# Mutations at the interface of a nanobody and a putative zinc ribbon protein

Target, a putative zinc ribbon domain-containing protein from Chloroflexota (possibly a single domain): MTSPAAPVCQSCAMPMTKTEEHGTQADGSVHDEYCTYCYQKGAFVTPDQTMESMADFISSMIPAEAIPEGSDAAATARQTLADLKRWQ

Starting nanobody (VHH): QVQLQESGGGLVQPGGSLRLSCAASGDISSFYLSGWYRQSPGKQRELVATIISTAGKDHVYSVKGRFTISRENAKNAWYLQMNSLKPEDTGVYYCHAFRLFSPESWGQGTQVTVSS

Modelled complex:
């Protein structure tokens, strides 16, 4: 039986492997599903963000040289994000 | 910021092989990019290979088929296997890492020299 992969943030898909990478609920306790960059003290840091703007942000951080020719990093990010709870 | 340290460089004859290692000071499981760049004298630093990790899946990219990149999360390390080395592969090889919401990290470099 293989262990599941580290949980990913349900807003930005960042893997959360340490407690401090998790976001916080209103009482300061650890949030199981969102990372600290997306969710703090019971609320999203950028509550008006769209899935498209998040996908664009993620893809813009990946150096173009690291992307195989003919692939579309923004489209891959959108497909990944579409399955996350925040955007459903 | 995570500290990165390369090892495994050295002098090798044409046709030979080397395996470079990048050791990180912390957990690498959250890295979006874990890669290798090189810089020859008088040239700009260029990408050699990288692993792109999204949503728990790794996508491997290598500029040359003679070079293979791999990552071991349990050891906080990734590697560049270089085969069939040519004099043009001579340069300083740097490991590179990037995670969301953080500045990218670079190692100090390890010299690879391919000469008869």
């Amino acid at each position: 039986m293989t262990s599941p992969a580290a949980p990913v943030c349900q807003s930005c898909a960042m893997p959360m492997t340490k407690t401090e990478e998790h976001g916080t609920q209103a009482d300061g306790s650890v949030h199981d599903e969102y990372c600290t960059y997306c969710y703090q003290k019971g609320a999203f840091v950028t509550p008006d963000q769209t899935m498209e703007s998040m996908a664009d942000f993620i893809s813009s951080m990946i150096p173009a040289e690291a992307i195989p020719e003919g692939s579309d990093a923004a489209a891959t990010a959108r497909q990944t994000l579409a399955d996350l709870k925040r955007w459903q | 910021q995570v500290q990165l340290q390369e090892s495994g460089g050295g002098l090798v004859q044409p046709g030979g092989s080397l395996r470079l290692s990048c050791a990180a000071s912390g957990d690498i499981s959250s890295f979006y990019l874990s890669g290798w760049y090189r810089q020859s004298p008088g040239k700009q630093r260029e990408l050699v290979a990288t692993i792109i990790s999204t949503a728990g899946k790794d996508h491997v990219y290598s500029v040359k088929g003679r070079f293979t990149i791999s990552r071991e999360n349990a050891k906080n390390a990734w590697y560049l296997q270089m085969n069939s080395l040519k004099p043009e592969d001579t340069g300083v090889y740097y490991c590179h890492a990037f995670r969301l919401f953080s500045p990218e990290s670079w190692g100090q470099g390890t010299q690879v020299t391919v000469s008869s």

The site on the target combined loop residues, including Cys12, Met14, Thr17, Lys18 and Tyr37, with a largely hydrophobic stretch from Phe57 to Ala66. Initially, the binder's CDR1 lay against Cys12, Thr17, Lys18 and Ile58, and its CDR3 against Cys12, Glu21, Tyr37, Phe57 and Met61. CDR2 and the framework covered Glu65, Ala66 and Pro68. Residues are numbered sequentially along each chain, without an antibody numbering scheme.

All structures and effects described here came from computational prediction and may not reflect real binding. Each step mutated the best binder available at that point, termed the parent, and was compared with it.

## The surface facing target Ile62 and Ala66

Ile52Leu, in CDR2, left the binder's predicted affinity about unchanged. Ile52 had rested against target Ala66. The leucine variant could not be placed confidently on the target, so its contacts were unknown, and the parent was kept.

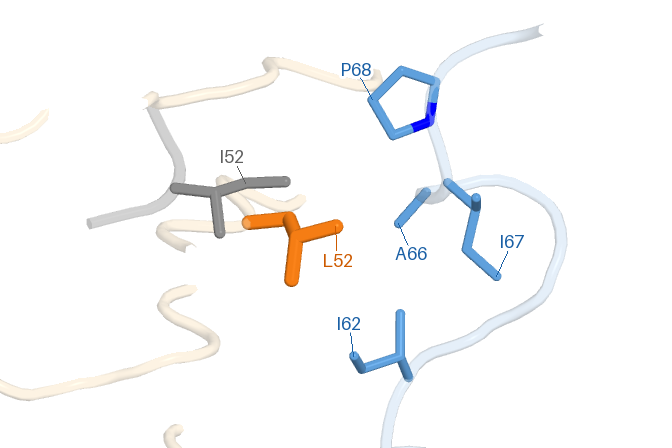
Ile52Leu near target Ile62, Ala66, Ile67 and Pro68, with the old side chain in gray, the new one in orange and target residues in blue. Only one of the repeated predictions is pictured each time, with dashes for its possible hydrogen bonds; a bond that most other predictions lack is treated as absent in the text.

Leu33Ala, in CDR1, was a downgrade to predicted binding. Leu33 had only grazed target Ile62, Pro63 and Ala66, and the variant had no reliable pose. The leucine may have supplied useful hydrophobic bulk or supported its own loop, and it was retained.

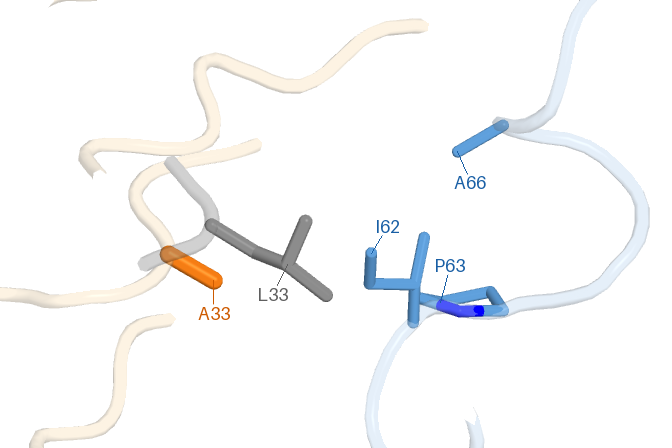
Leu33Ala near target Ile62, Pro63 and Ala66.

With Thr50Arg/Ala55Lys, both in CDR2, predicted binding went down. Thr50 had lightly touched target Ala66, and Ala55 had brushed Val8, Ala13 and Thr80. Long cationic side chains may have suited these uncharged surroundings poorly, but no confident pose emerged and the mutations could not be judged separately. Neither was kept.

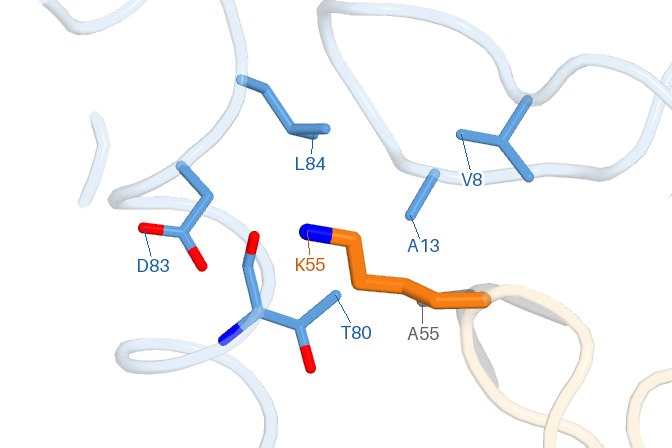
Ala55Lys near target Val8, Ala13 and Thr80, with the variant laid onto the parent's pose.

## CDR1 and CDR3 along the target loops and helix

Carrying Tyr32Phe in CDR1, the modelled complex appeared far more stable than that of the parent. Tyr32 had hydrogen-bonded to the backbone of target Cys12 and packed against Ile58. Phe32 gave up that bond but contacted Ile58, Met61 and Ile62, while binder Leu100 also reached Ile58. Removing the hydroxyl probably let the ring settle into the hydrophobic patch without burying a polar group. This variant became the parent.

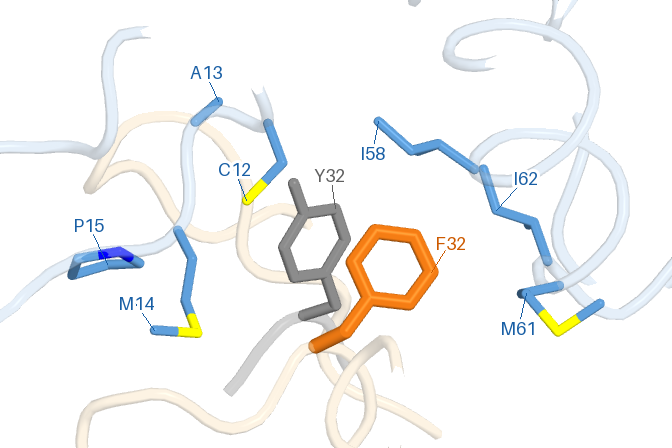
Tyr32Phe among target Cys12, Ile58, Met61 and Ile62.

Of the parent and the CDR1 variant Asp27Gln, the better predicted binder was the parent, by a wide margin. Asp27 had lain against target Lys18, although also near the like-charged Glu21, whereas Gln27 scarcely reached either. Binder Ser29 lost its contact with Thr17, and binder Phe101 its contact with Cys12. Attraction to Lys18 may have outweighed repulsion from Glu21 and helped position the loop.

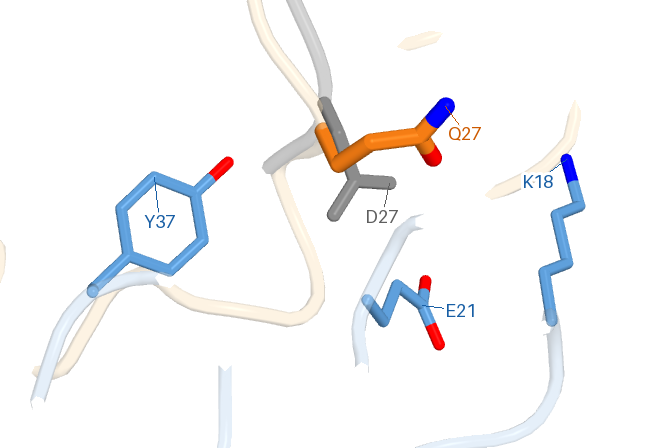
Asp27Gln near target Lys18, Glu21 and Tyr37, with the parent laid onto the new pose.

Ser30Asp/Phe101Tyr increased the binder's predicted affinity. In CDR1, Ser30 had touched target Met14 and hydrogen-bonded to Glu21, while Asp30 formed a salt bridge with Lys18 despite lying near Glu21. In CDR3, Tyr101 kept the phenylalanine's contacts with target Cys12, Tyr37 and Phe57, and exchanged Cys38 and Met54 for Met14 and Met61.

The pose also shifted. Binder Leu47 and Thr50 reached target Pro68 and binder His59 reached Thr76, while binder Asp27 and Ser29 no longer packed on Lys18 and Thr17, respectively. The gain could not be assigned to either mutation alone, and both were carried forward.

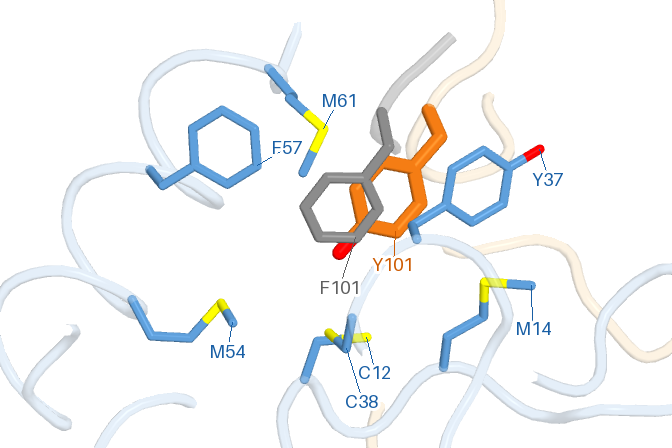
Phe101Tyr among target Cys12, Met14, Tyr37, Phe57 and Met61.

## CDR2 and the flanking loops

Asp30Pro/Ala55Phe amounted to a large downgrade in predicted binding. Pro30 lay against target Pro15 and Thr17 in place of the salt bridge to Lys18, and Phe55 packed on Val8, which alanine had only brushed. Binder Tyr37 gained hydrogen bonds to the backbone of target Glu65 and Ala66, and binder Arg99 paired with Glu21, but binder His59 and Tyr61 lost contacts with Thr76, Asp72 and Ala73. The lost charge, a stiffer CDR1 or the added bulk could each have contributed. The pair was discarded.

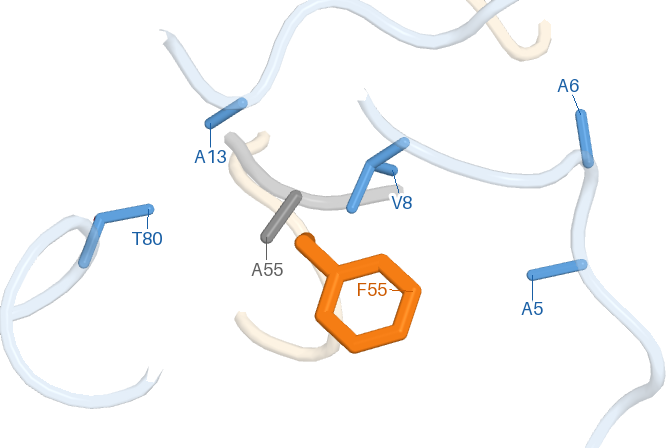
Ala55Phe near target Val8, Ala13 and Thr80.

With Ile52Gln, predicted binding fell. Ile52 had made only glancing contact with target Ile67 and Ala73, and Gln52 made similarly faint contact with Thr76. Binder Tyr37 gained backbone hydrogen bonds to target Glu65 and Ala66, while binder Thr50, His59 and Tyr61 came away from Pro68, Thr76 and Ser71. A polar side chain may have seated this face less well, and isoleucine stayed.

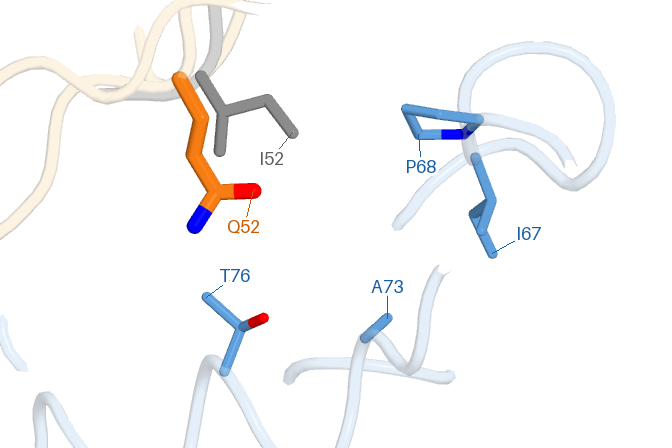
Ile52Gln near target Ile67, Pro68, Ala73 and Thr76.

## CDR3 beside target Phe57 and Met61

The complex carrying Tyr101Ile was predicted to be much less stable than the parent complex. Tyr101 had spanned target Cys12, Met14, Tyr37, Phe57 and Met61, and the isoleucine variant gave no dependable pose. A short, branched side chain probably could not replace a broad ring among these aromatic and sulfur-containing residues. Tyrosine was retained.

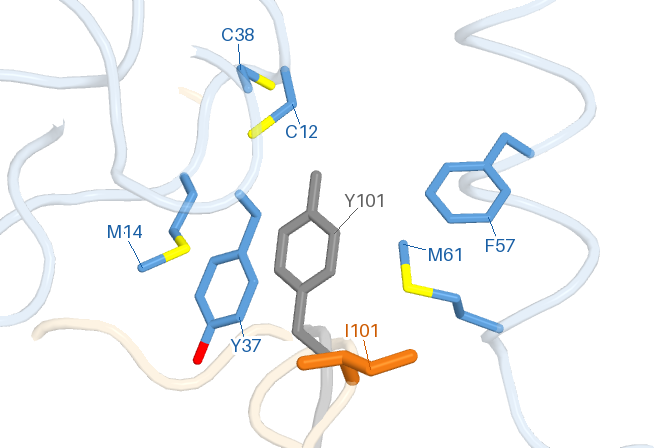
Tyr101Ile among target Cys12, Met14, Tyr37, Phe57 and Met61, with the variant laid onto the parent's pose.

Between the parent and the Phe98Leu variant, the better predicted binder was the variant. Phe98 had covered target Met61, Ile62 and Pro63, whereas Leu98 contacted only Met61. The pose shifted, so that binder Asp27 formed a salt bridge with Lys18, Asp30 lay against Glu21 and Phe32 against Ile58, while the binder's contacts with Pro68 and Thr76 were lost. The smaller side chain may have allowed CDR1 to sit more closely. This variant became the parent.

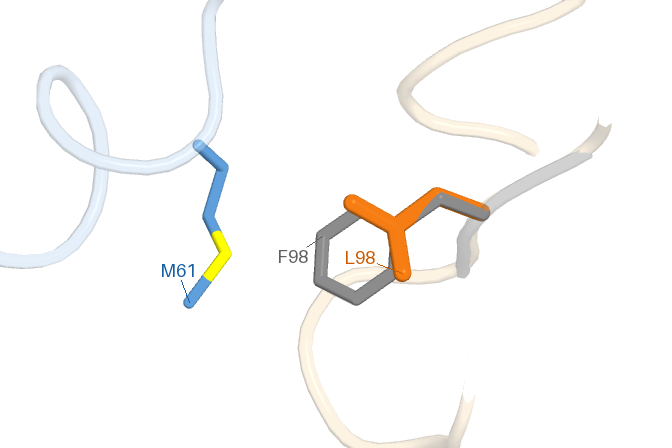
Phe98Leu beside target Met61, with the parent laid onto the new pose.

## CDR1 beside target Thr17

Ser29Leu sharply decreased the binder's predicted affinity. Ser29 had hydrogen-bonded to target Thr17, whereas Leu29 merely skimmed Thr17 and Glu21. Binder Asp30 lost its salt bridge with Lys18 and moved against Pro15. New contacts from binder Thr54 to Thr80 and from binder Arg99 to Glu21 did not compensate. Leucine was probably too bulky or too nonpolar for this edge of the site, and it was not kept.

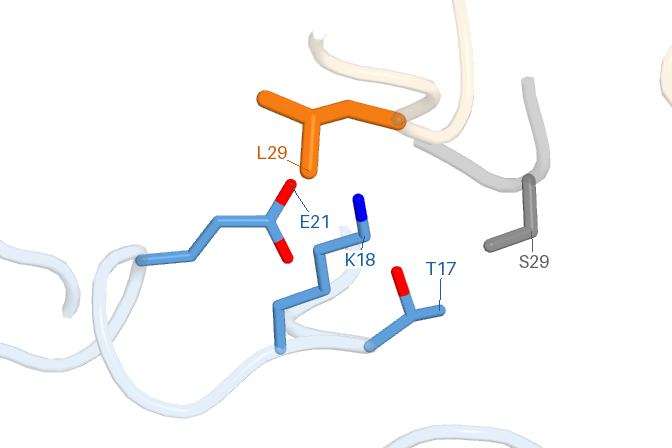
Ser29Leu near target Thr17, Lys18 and Glu21, with the parent laid onto the new pose.

Ser29Thr was essentially neutral for predicted binding. Thr29 packed on target Thr17 without the serine's hydrogen bond, and binder Asp27 lost its salt bridge to Lys18. Neither interaction therefore seemed indispensable, and small size or polarity may have mattered more at position 29 than a particular bond. The parent was unchanged.

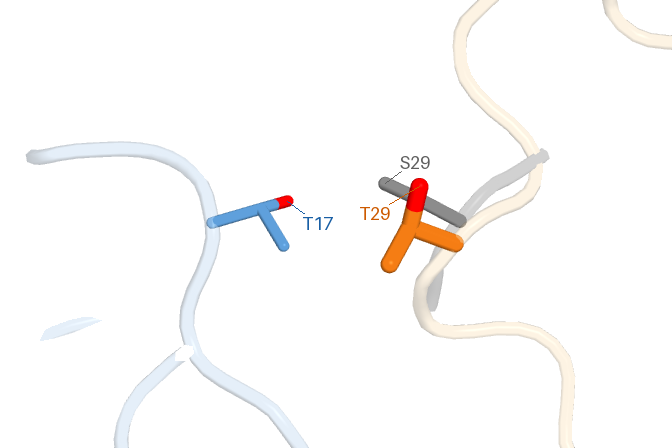
Ser29Thr beside target Thr17.

## Across the three CDRs

With Ile52Glu, predicted binding declined. Both side chains lay against target Ile62. Binder Leu47 gained contacts with Glu65 and Ala66, and binder Ala55 a backbone hydrogen bond with Ala13, while binder Leu33 left Pro63 and Tyr61 left Glu65. Placing a carboxylate against a hydrophobic residue was probably costly, consistent with glutamine faring worse than its parent and leucine being tolerated. Isoleucine was again retained.

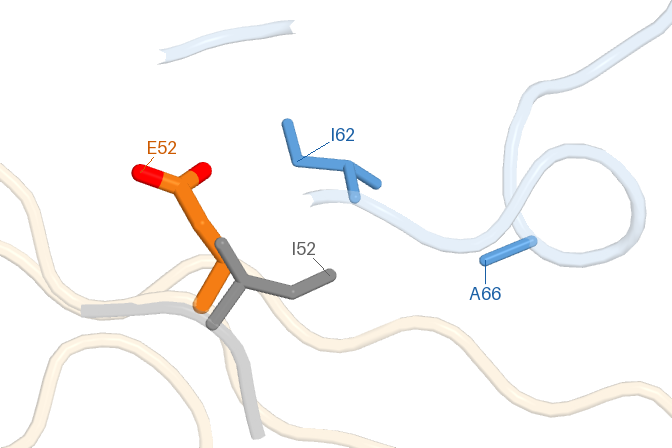
Ile52Glu near target Ile62 and Ala66.

Carrying Asp30Gln/Tyr101Leu, the modelled complex appeared far less stable than that of the parent. Gln30 lacked the salt bridge to target Lys18 and only grazed Glu21. Leu101 still contacted target Tyr37 and Phe57 but no longer reached Cys12 or Met14. Binder Arg99 moved away from the like-charged Lys18, evidently without making up the loss. The result agreed with a preference for a ring at position 101, although the two mutations were not separated. Neither was adopted.

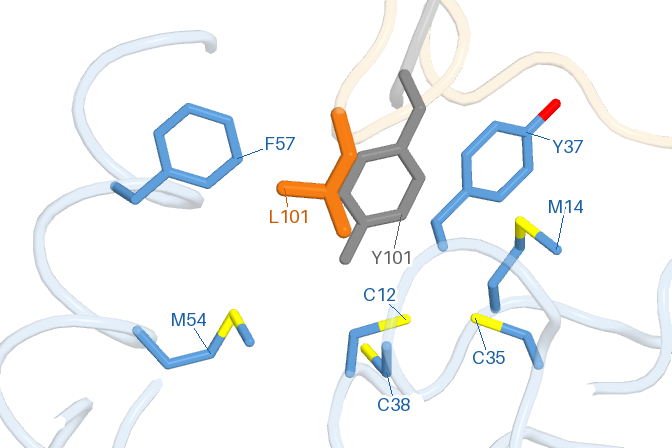
Tyr101Leu among target Cys12, Met14, Tyr37 and Phe57.

Of the parent and the CDR2 variant Thr50Lys/Gly56Tyr, the parent was predicted to bind far better. Thr50 and Gly56 had been in marginal contact with target Ala66 and Val8, respectively, and the variant could not be positioned with confidence. Crowding, the added charge or loss of glycine's backbone flexibility were all possible causes. Both mutations were dropped.

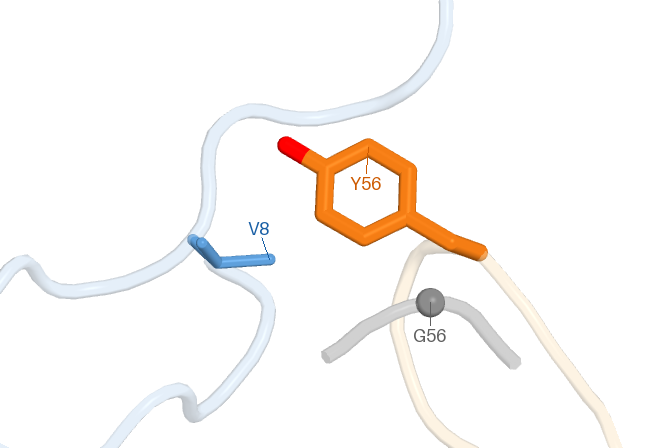
Gly56Tyr near target Val8, with the variant laid onto the parent's pose.

Leu100Tyr, in CDR3, did not appreciably alter the binder's predicted affinity. Leu100 had packed against target Phe57, whereas Tyr100 lay against Met14 and Met61, and binder Leu47 gained a contact with Glu65. One hydrophobic surface appeared to have been traded for another of similar value, and the parent was kept.

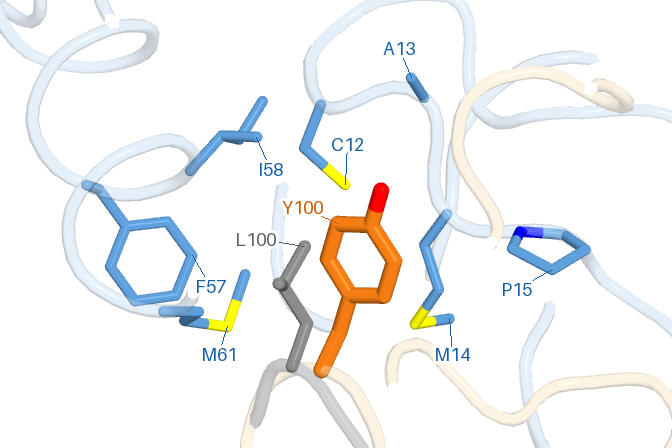
Leu100Tyr near target Met14, Phe57 and Met61.

## The interface as a whole

The best design carried Ser30Asp/Tyr32Phe/Phe98Leu/Phe101Tyr. It was predicted to bind far better than the starting nanobody, and its interface was modelled with confidence.

Final nanobody: QVQLQESGGGLVQPGGSLRLSCAASGDISDFFLSGWYRQSPGKQRELVATIISTAGKDHVYSVKGRFTISRENAKNAWYLQMNSLKPEDTGVYYCHALRLYSPESWGQGTQVTVSS

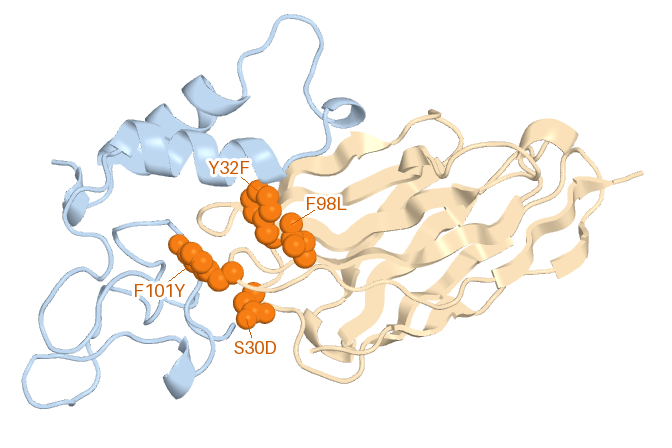
The final complex, with the target in pale blue, the binder in pale orange and the side chains that differ from the start as orange spheres.

The predictions favored a hydrophobic center built on binder Phe32, against target Ile58, Met61 and Ile62, and an aromatic ring at binder position 101, against target Cys12, Met14, Tyr37 and Phe57. Beside Met61, binder position 98 did better with leucine than with phenylalanine, while position 100 accepted leucine or tyrosine. Binder Leu33 and a nonpolar residue at position 52 suited the target surface around Ile62 and Pro63.

At the polar edge, the predictions favored acidic residues facing target Lys18 and a small serine or threonine at binder position 29, facing Thr17. The evidence for binder Asp27 was direct, whereas position 30 was only ever changed alongside another residue.

The models argued against tyrosine at binder position 32, aliphatic replacements at 101, glutamine at 27, leucine at 29, alanine at 33, and polar or acidic residues at 52. Variants with large or cationic side chains at positions 50, 55 and 56 were also disfavored, although these mutations were tested only in pairs.